The target is the germin-like protein of Ambrosia artemisiifolia.

Target sequence: MARIDYAPGGLNPPHTHPRATEIVFVLEGELDVGFMTIENKLFSKTIMKGEIFTFPRGLIHFQINNGNVSATIIAAFNNQFPGTQRVVTAMFASSPTIEDVVLTKTFQVGTKEEKKVKSRLAPKNMSSSPSSFSSTIRPMRYSSLIIHYFFIFLNTLYVINF

Starting minibinder: MDTARFDEYAIEGFTKEELEALLKALREYIKKYERLLKEDPDNEYALDALRALREMRSDLEAYLKDPGGNGEFSEPPEYFRRRFRRRRQ

Predicted complex (target, then binder):
């Protein structure tokens, strides 16, 4: 289980957990959540304190705090190794990167704009230490057993910000 | 991305009140999904949700019944001190 704080405007962008179903439970505030079916149908809701929302295994989903107050949630998974794949990172910041022609044809954009997106998302900035201007990635407490169960999630926390 | 802040905790990093609130919600939502599946028994998303909610409820019920003795709440990184995970008895 993990505690997640969403500042006003905080976004967990579209991603998937290939090996687990996720639930979120709201401790404080409210959160806008949704998932996409394989038929591209969006199910979304605003959830509040005491409510649960379920993200089916492997489906693309997201959370955002569109409110003016912080939200705090519990996230739980039915697998110790859920996996996490962020859609935008996979498409624009893979190693090696997807060839430009694949992305320009897929998104129907020019090469210049497509390369700008790759440049903004590139993991090559070695941000091994927290940035002073970003949301602070908290040091994992040694008591957080979740670190070992969600090792893949920890990698996303270390792959920050470019 | 500066959009969300993560605090990753072991289950012992949550208060008893927080875990009891979660358990109450798990029980409520299990009933909601059970009723939905009576009316729509082939809903694969609801079947998946119900399975996950039942697993999480069972794990949380077991934890609250026997929190693994007092030493199991200490903060050292014990994933590899565990000779085993928890003593359920």
């Amino acid at each position: 289980m993990a505690r997640i704080d969403y500042a006003p405007g905080g976004l967990n962008p579209p991603h998937t957990h290939p090996r687990a179903t996720e639930i979120v439970f709201v401790l404080e505030g409210e959160l806008d959540v949704g998932f996409m079916t394989i038929e591209n149908k969006l199910f979304s809701k605003t959830i509040m304190k005491g409510e649960i929302f379920t993200f089916p295994r492997g489906l693309i989903h997201f959370q955002i705090n569109n409110g003016n107050v912080s939200a705090t949630i519990i996230a739980a998974f039915n697998n110790q190794f859920p996996g996490t794949q962020r859609v935008v990172t996979a498409m624009f910041a893979s190693s090696p990167t997807i060839e430009d022609v694949v992305l320009t044809k897929t998104f129907q954009v020019g090469t210049k704009e497509e390369k700008k997106v790759k440049s903004r998302l590139a993991p090559k900035n070695m941000s091994s230490s927290p940035s002073s201007f970003s949301s602070t990635i908290r040091p994992m407490r040694y008591s957080s057993l979740i670190i070992h169960y969600f090792f893949i999630f920890l990698n996303t926390l270390y792959v920050i910000n470019f | 991305m500066d959009t969300a802040r993560f605090d990753e905790y072991a289950i012992e990093g949550f208060t008893k009140e927080e875990l009891e609130a979660l358990l109450k919600a798990l029980r409520e939502y299990i009933k909601k999904y059970e009723r939905l599946l009576k009316e729509d028994p082939d809903n694969e998303y609801a079947l998946d949700a119900l399975r996950a909610l039942r697993e999480m409820r069972s794990d949380l019920e077991a934890y609250l019944k026997d929190p693994g003795g007092n030493g199991e709440f200490s903060e050292p990184p014990e994933y590899f001190r565990r000779r085993f995970r928890r003593r359920r008895q």

All structures and binding outcomes here are computed, and none has been checked by experiment.

## Round 1: D2→T and Y9→H

With D2→T and Y9→H in the binder, computed binding stayed level, so the starting sequence remained the working design. Loop residue 2 went from grazing target S134 to grazing target P8, G9 and G10. Y9 had rested against target R3, whereas H9 found no lasting partner. The pose shifted and binder D48 lost its hydrogen bond to the backbone of target R57, apparently at little net cost.

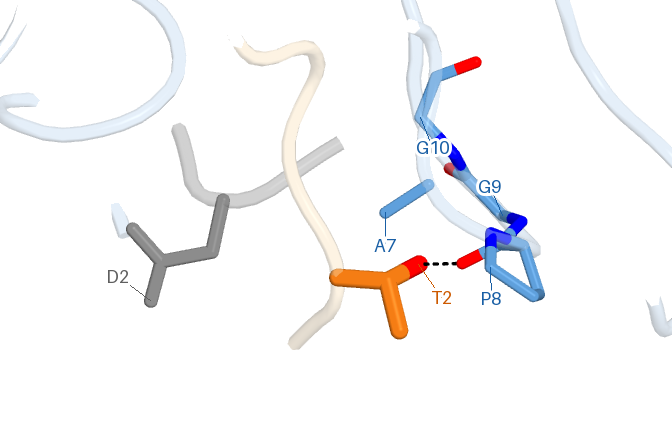
D2→T near target A7, P8, G9 and G10, with the old binder laid onto the new pose, the old side chain gray, the new one orange and target residues blue. Here and below, any dashes link polar atoms that lie close in one sampled model; a bond that most other predictions lack is treated as absent in the text.

## Round 2: M56→R, E75→M and Y79→F

The calculation was indifferent to M56→R, E75→M and Y79→F, and they were dropped. In the binder's second helix, M56 had lain against target I23, A76, F77 and N78. In a different pose, arginine still reached I23 and A76, plausibly through its aliphatic stem. Binder M75 picked up target M1, while position 79 stayed unengaged.

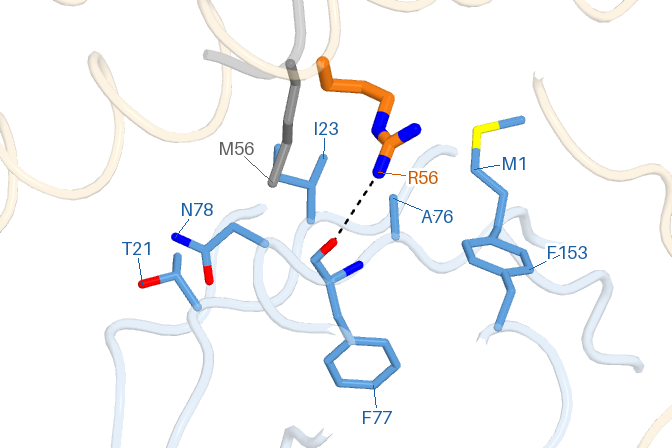
M56→R among target residues including T21, I23, A76, F77 and N78.

## Round 3: L22→E and Y79→L

The variant carrying L22→E and Y79→L was expected to be a far weaker binder and was discarded. L22, in the first helix, had sat against target F25 and I74, while binder Y79 had no stable contact. The variant could not be placed reliably. Pushing a carboxylate into a hydrophobic patch is the likely cause, although L22→E was not tried alone.

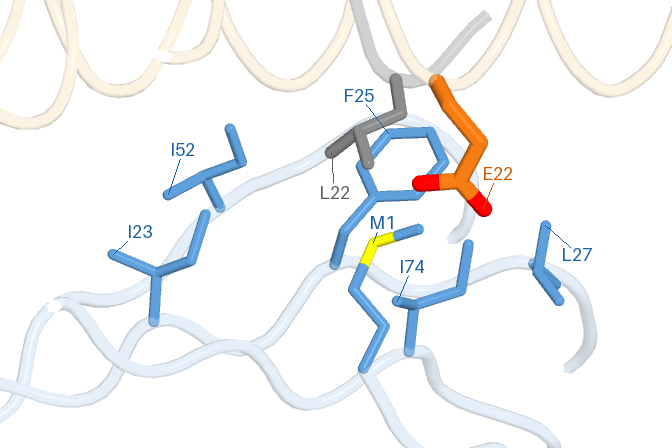
L22→E laid onto the earlier pose, near target I23, F25, L27, I52 and I74.

## Round 4: Y9→V and E75→Q

Y9→V with E75→Q left predicted binding about where it was, and the working design stood. The binder adopted another pose, with V9 lacking the tyrosine's contact with target R3 and the previously free position 75 just brushing target I152. As in round 1, the ring at position 9 seemed dispensable in this background.

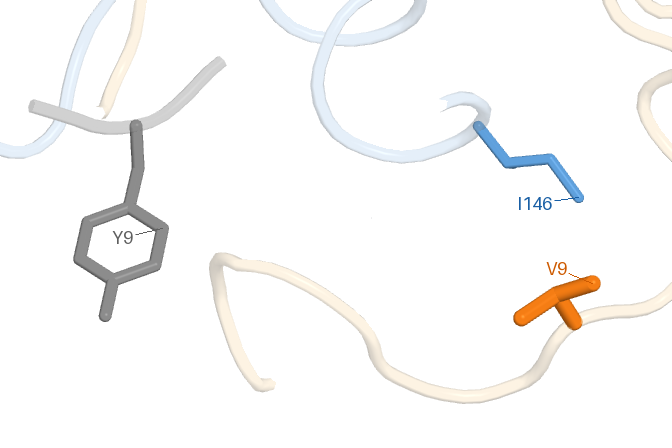
Y9→V and target I146, with the old binder superposed on the new pose.

## Round 5: R5→F, D48→E and M56→L

After R5→F, D48→E and M56→L, the modelled interface improved, and this became the working design. In a new pose, binder position 5 gave up its backbone hydrogen bond with target D5. E48 kept the aspartate's hydrogen bond and packing with target T21, lost the bond to the backbone of target R57 and added packing against target P56. L56 covered target I23 and A76 but no longer F77 or N78.

Glutamate's extra reach may suit the T21 site, and leucine offers a helix-friendly hydrophobe less flexible than methionine. No single replacement can take the credit, though.

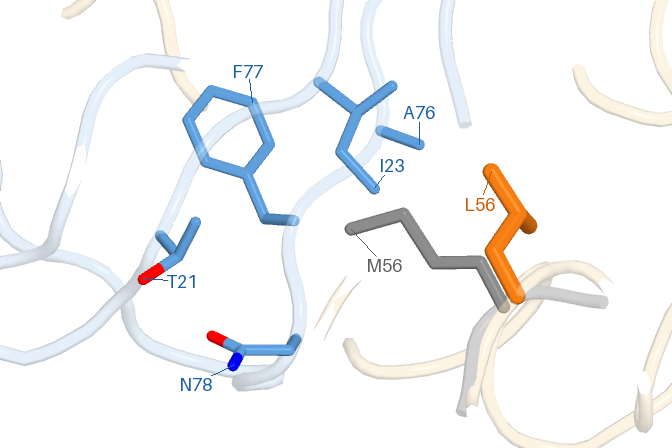
M56→L beside target T21, I23, A76, F77 and N78.

## Round 6: L19→R, Y79→L and F80→H

L19→R, Y79→L and F80→H made no appreciable difference to computed binding and were not kept. Binder Y79 had by now settled against target A76, F77 and N78, and leucine lost that packing. Binder F80 and, marginally, L19 had touched target M1; H80 only skimmed target A2 and R3, and R19 was free. A hydrogen bond gained between binder E55 and target N78 in the shifted pose may have partly compensated.

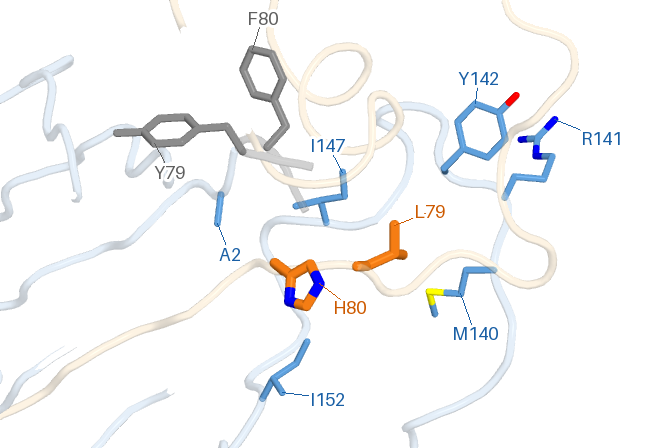
Y79→L and F80→H near target A2, M140, R141 and Y142, with the old binder laid onto the new pose.

## Round 7: F5→Y and E18→S

A binder with F5→Y and E18→S was predicted to bind about as tightly as the working design, which was retained. E18 had formed a salt bridge with target R3 and leaned on target L27. In a different pose, serine made only glancing contact with target F25, L27 and I74, and the formerly unengaged position 5 grazed target L11. The salt bridge therefore did not look essential.

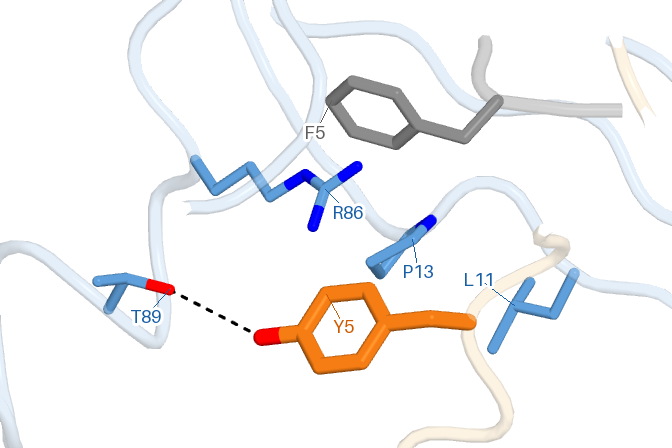
F5→Y near target L11, P13, R86 and T89, with the old binder overlaid on the new pose.

## Round 8: E48→D and A52→I

Computed binding went down with E48→D and A52→I, so both were rejected. The pose shifted, and the shorter acid lost hold of target T21 and P56. I52 kept alanine's contacts with target T21 and I23 and added N78. Since aspartate had reached T21 in the starting design, length alone is an incomplete explanation; the bulky, β-branched isoleucine one turn away may have displaced the helix.

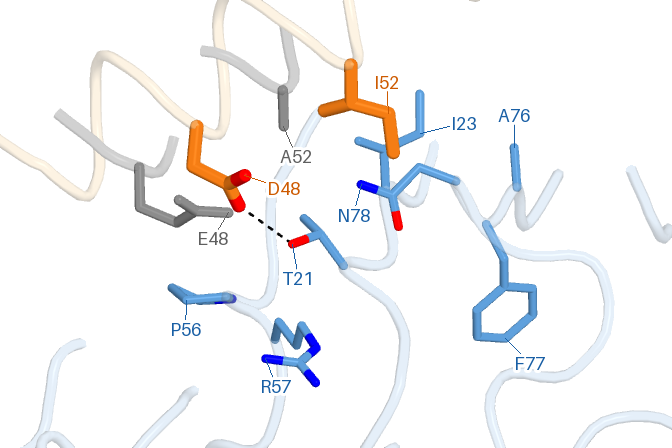
A52→I and E48→D with target residues including T21, I23, P56, R57 and N78.

## Round 9: F6→I, D7→G and R82→E

F6→I, D7→G and R82→E were neither favored nor disfavored by the calculation, and none was carried forward. Binder position 6 traded packing on target I4 for a faint touch of target M1, and position 7 lost its slight contact with target A2. R82 had lain along target F77, N79 and Q80, whereas E82 held nothing steadily. The pose changed, and the contacts do not explain why these losses were tolerated.

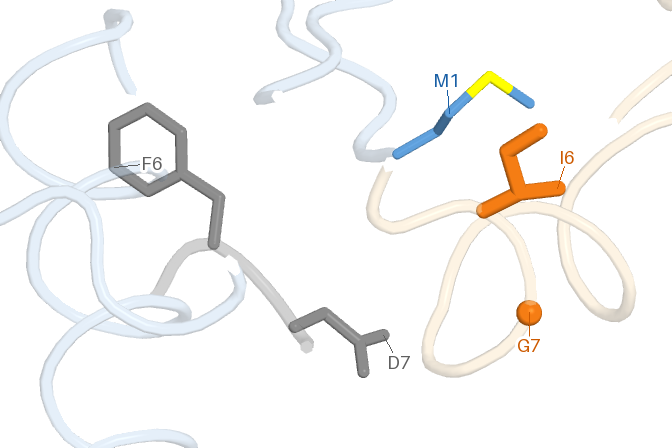
F6→I and D7→G with target M1, the old binder placed on the new pose.

## Round 10: E18→G and Y33→H

With E18→G and Y33→H, the modelled interface deteriorated sharply, and the pair was dropped. In an altered pose, G18 lacked glutamate's contacts with target R3 and L27 and only grazed target F25. H33 lost the tyrosine's light touch on target T54. Serine had also removed the salt bridge without a net penalty, so likelier explanations are that glycine destabilized the first helix or that Y33 helped support the binder's fold.

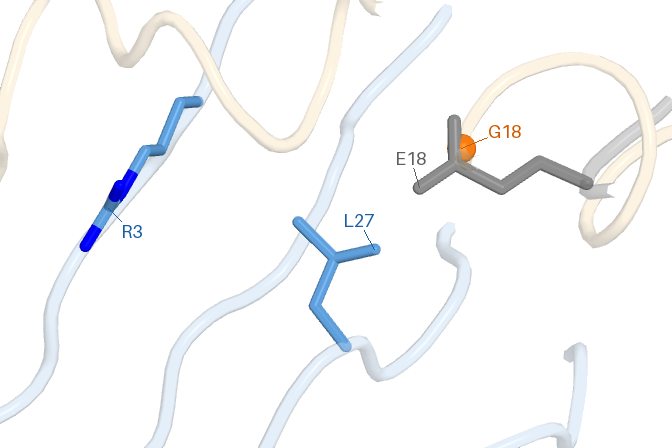
E18→G next to target R3 and L27.

## Round 11: I11→F and R87→E

I11→F and R87→E gave a variant predicted to bind more tightly, which became the working design. F11 packed against target M1, which isoleucine had scarcely reached. Binder position 87, previously free, made a backbone hydrogen bond with target G9 and rested on target L11.

As the pose shifted, binder R81 gained a salt bridge with target D5, and binder R82 packed against target I4 and paired with the backbone of D5. This suggests that the binder's C-terminal segment lined up along the target's N-terminal strand, though either replacement could have prompted it.

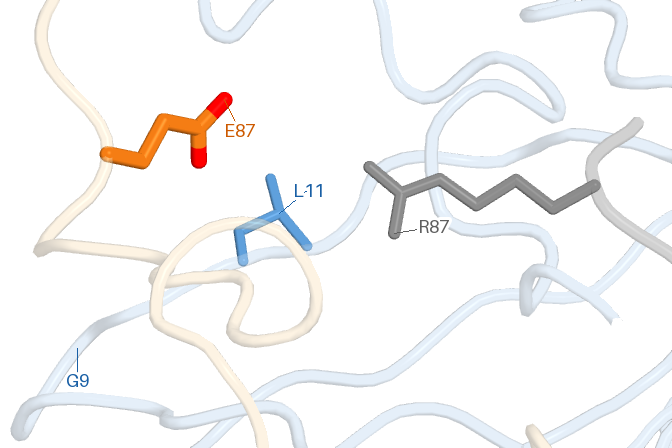
R87→E by target G9 and L11, with the old binder laid onto the new pose.

## Round 12: E8→G and E28→R

Computed binding went up with E8→G and E28→R, and both joined the working design. Neither glutamate had a stable target contact. R28 hydrogen-bonded to the backbone of target G50, a natural role for a long side chain rich in donors. G8 remained unengaged, but its neighbors gained contacts: binder F5 formed a backbone hydrogen bond with target Q80, F6 met target N78, and Y9 met target A76. Glycine may have let the loop settle, although its effect was not separated from the arginine's.

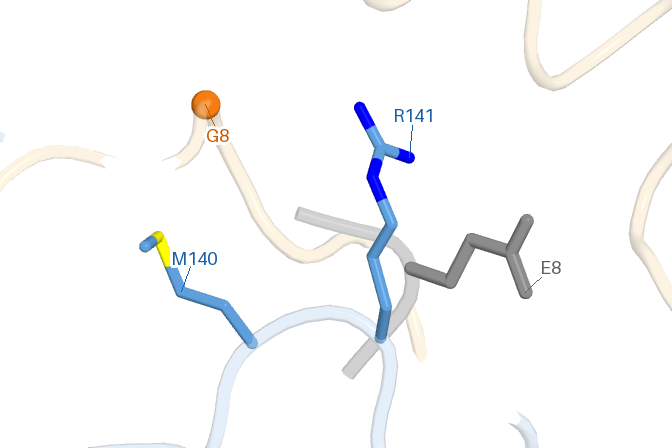
E8→G near target M140 and R141, with the old binder superposed on the new pose.

## Round 13: F80→R, R82→E and F84→E

Predicted binding held steady under F80→R, R82→E and F84→E, which were not adopted. Binder F80 had packed against target R138. R82 and F84 had paired with the target backbone across R3, D5 and A7, with F84 also covering target I4, Y6 and N12. In the shifted pose none of the new residues kept a lasting contact, so the contacts leave the neutral result unexplained.

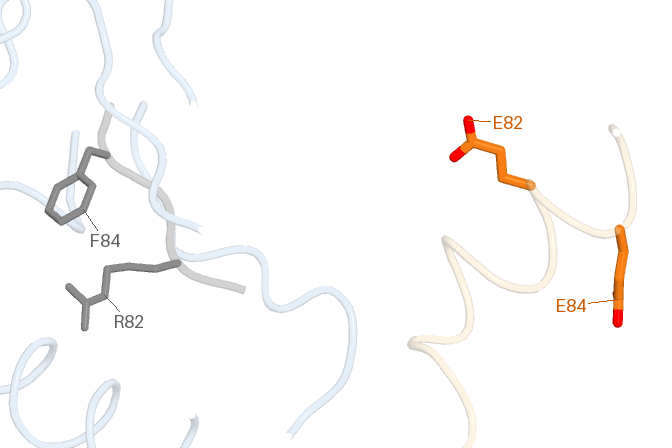
F84→E and R82→E, with the old binder laid onto the new pose and no target residue close enough to draw.

## Round 14: F80→R and R82→E

Making only F80→R and R82→E left computed binding essentially unchanged, and the working design stayed. R80 swapped packing on target R138 for a backbone hydrogen bond with target R3. E82 lost target S135 but preserved the packing on target I4 and the backbone bonds to R3 and D5. Main-chain pairing can survive a charge reversal, and comparison with round 13 suggests that binder F84 helped hold this strand in place.

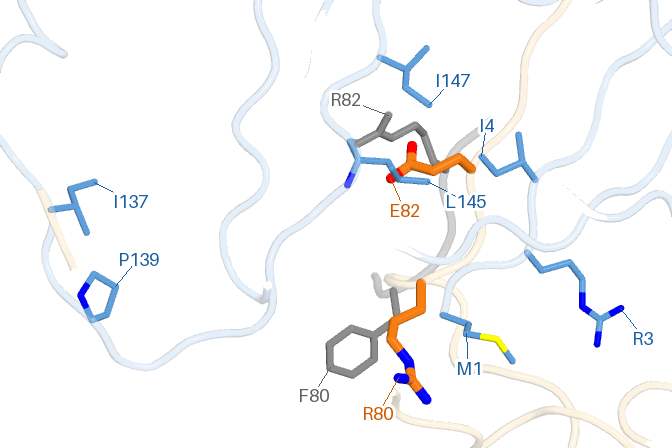
R82→E and F80→R among target residues including M1, R3, I4, I137 and P139.

## Round 15: D7→N, L19→R and L22→K

D7→N, L19→R and L22→K were strongly disfavored by the calculation and discarded. Binder D7 and L19 had only grazed target R141 and M1, respectively, whereas L22 had nestled against target M1 and F25. No trustworthy pose emerged. L19→R had been tolerated in round 6, so suspicion falls on position 22, where a charge of either sign had now accompanied a large predicted loss.

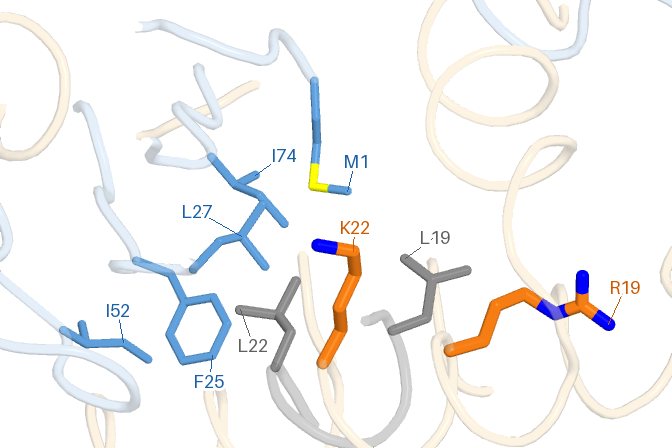
L22→K and L19→R laid onto the earlier pose, near target M1, F25, L27, I52 and I74.

## Round 16: E12→Y and E48→Y

With E12→Y and E48→Y, the design was predicted to bind far more weakly, and neither was kept. Binder position 12 was unengaged before and after. Y48 retained glutamate's contacts with target T21 and P56 and added a hydrogen bond to the backbone of target R57, so local contacts do not account for the drop. The pose shifted, however: binder Y45 gained target F35 and T54, while binder F5 lost target Q80 and F81, and F6 lost target N79. Accommodating the ring may have pulled that loop away.

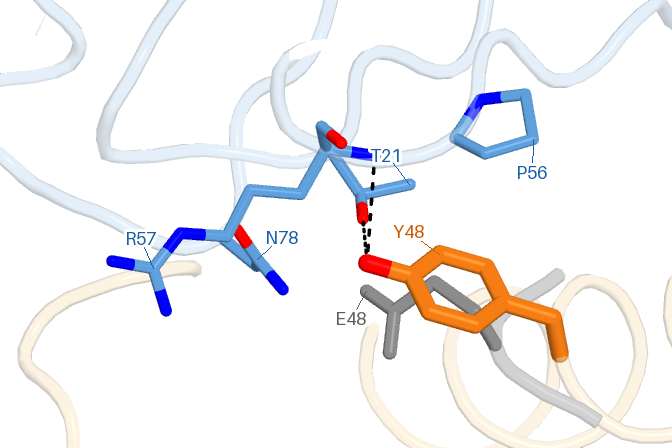
E48→Y beside target T21, P56, R57 and N78.

## Round 17: L19→V and K32→F

The modelled interface deteriorated with L19→V and K32→F, so the working design was kept. V19 lost a marginal contact with target M1. F32 removed the lysine's like-charge approach to target K45 but found no partner itself. The pose shifted, and the contacts that binder F5, F6 and Y9 had gained in round 12 disappeared. That loss may have outweighed new contacts from binder L22 to target I74 and from binder E55 to target N78.

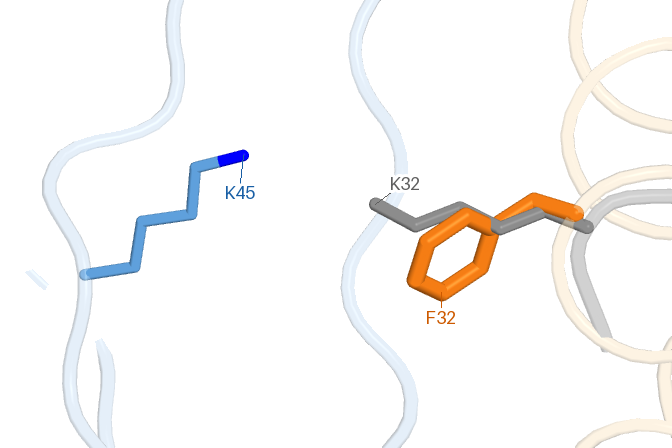
K32→F and target K45.

## What the predictions favor

The best design was the one from round 12, expected to be a far stronger binder than the start. It carried R5→F, E8→G, I11→F, E28→R, D48→E, M56→L and R87→E.

Final sequence: MDTAFFDGYAFEGFTKEELEALLKALRRYIKKYERLLKEDPDNEYALEALRALRELRSDLEAYLKDPGGNGEFSEPPEYFRRRFRRERQ

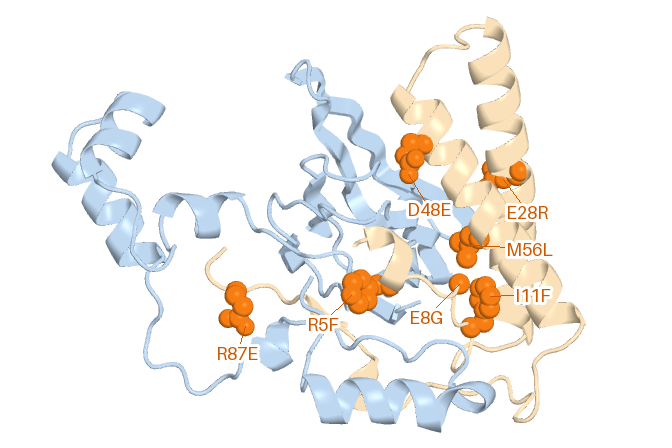
The final complex, with the target pale blue, the binder pale orange and side chains that differ from the start as orange spheres.

The predictions favor a nonpolar helical face over target I23, F25, I52 and A76, supplied by binder leucines 22, 26, 53 and 56 and alanines 21, 25 and 52. Aromatics border it: binder F14 on the target's first residues and I74, Y29 on target E51 and I52, and Y45 on target T37, P56 and L59. At the rim, the favored combinations placed glutamate at binder position 48 to reach target T21, and arginine at 28 to reach the backbone of target G50.

Beyond the helices, they included phenylalanine at 11 against target M1 and glycine at 8, in a loop whose aromatics lay along target A76 to F81. Binder residues 82 and 84 paired with the target's N-terminal strand, although replacing them cost little in the calculation.

The predictions argue most consistently against a charge at binder position 22. Glycine at 18 with histidine at 33, tyrosines at 12 and 48, aspartate at 48 with isoleucine at 52, and valine at 19 with phenylalanine at 32 were also disfavored, each as a pair.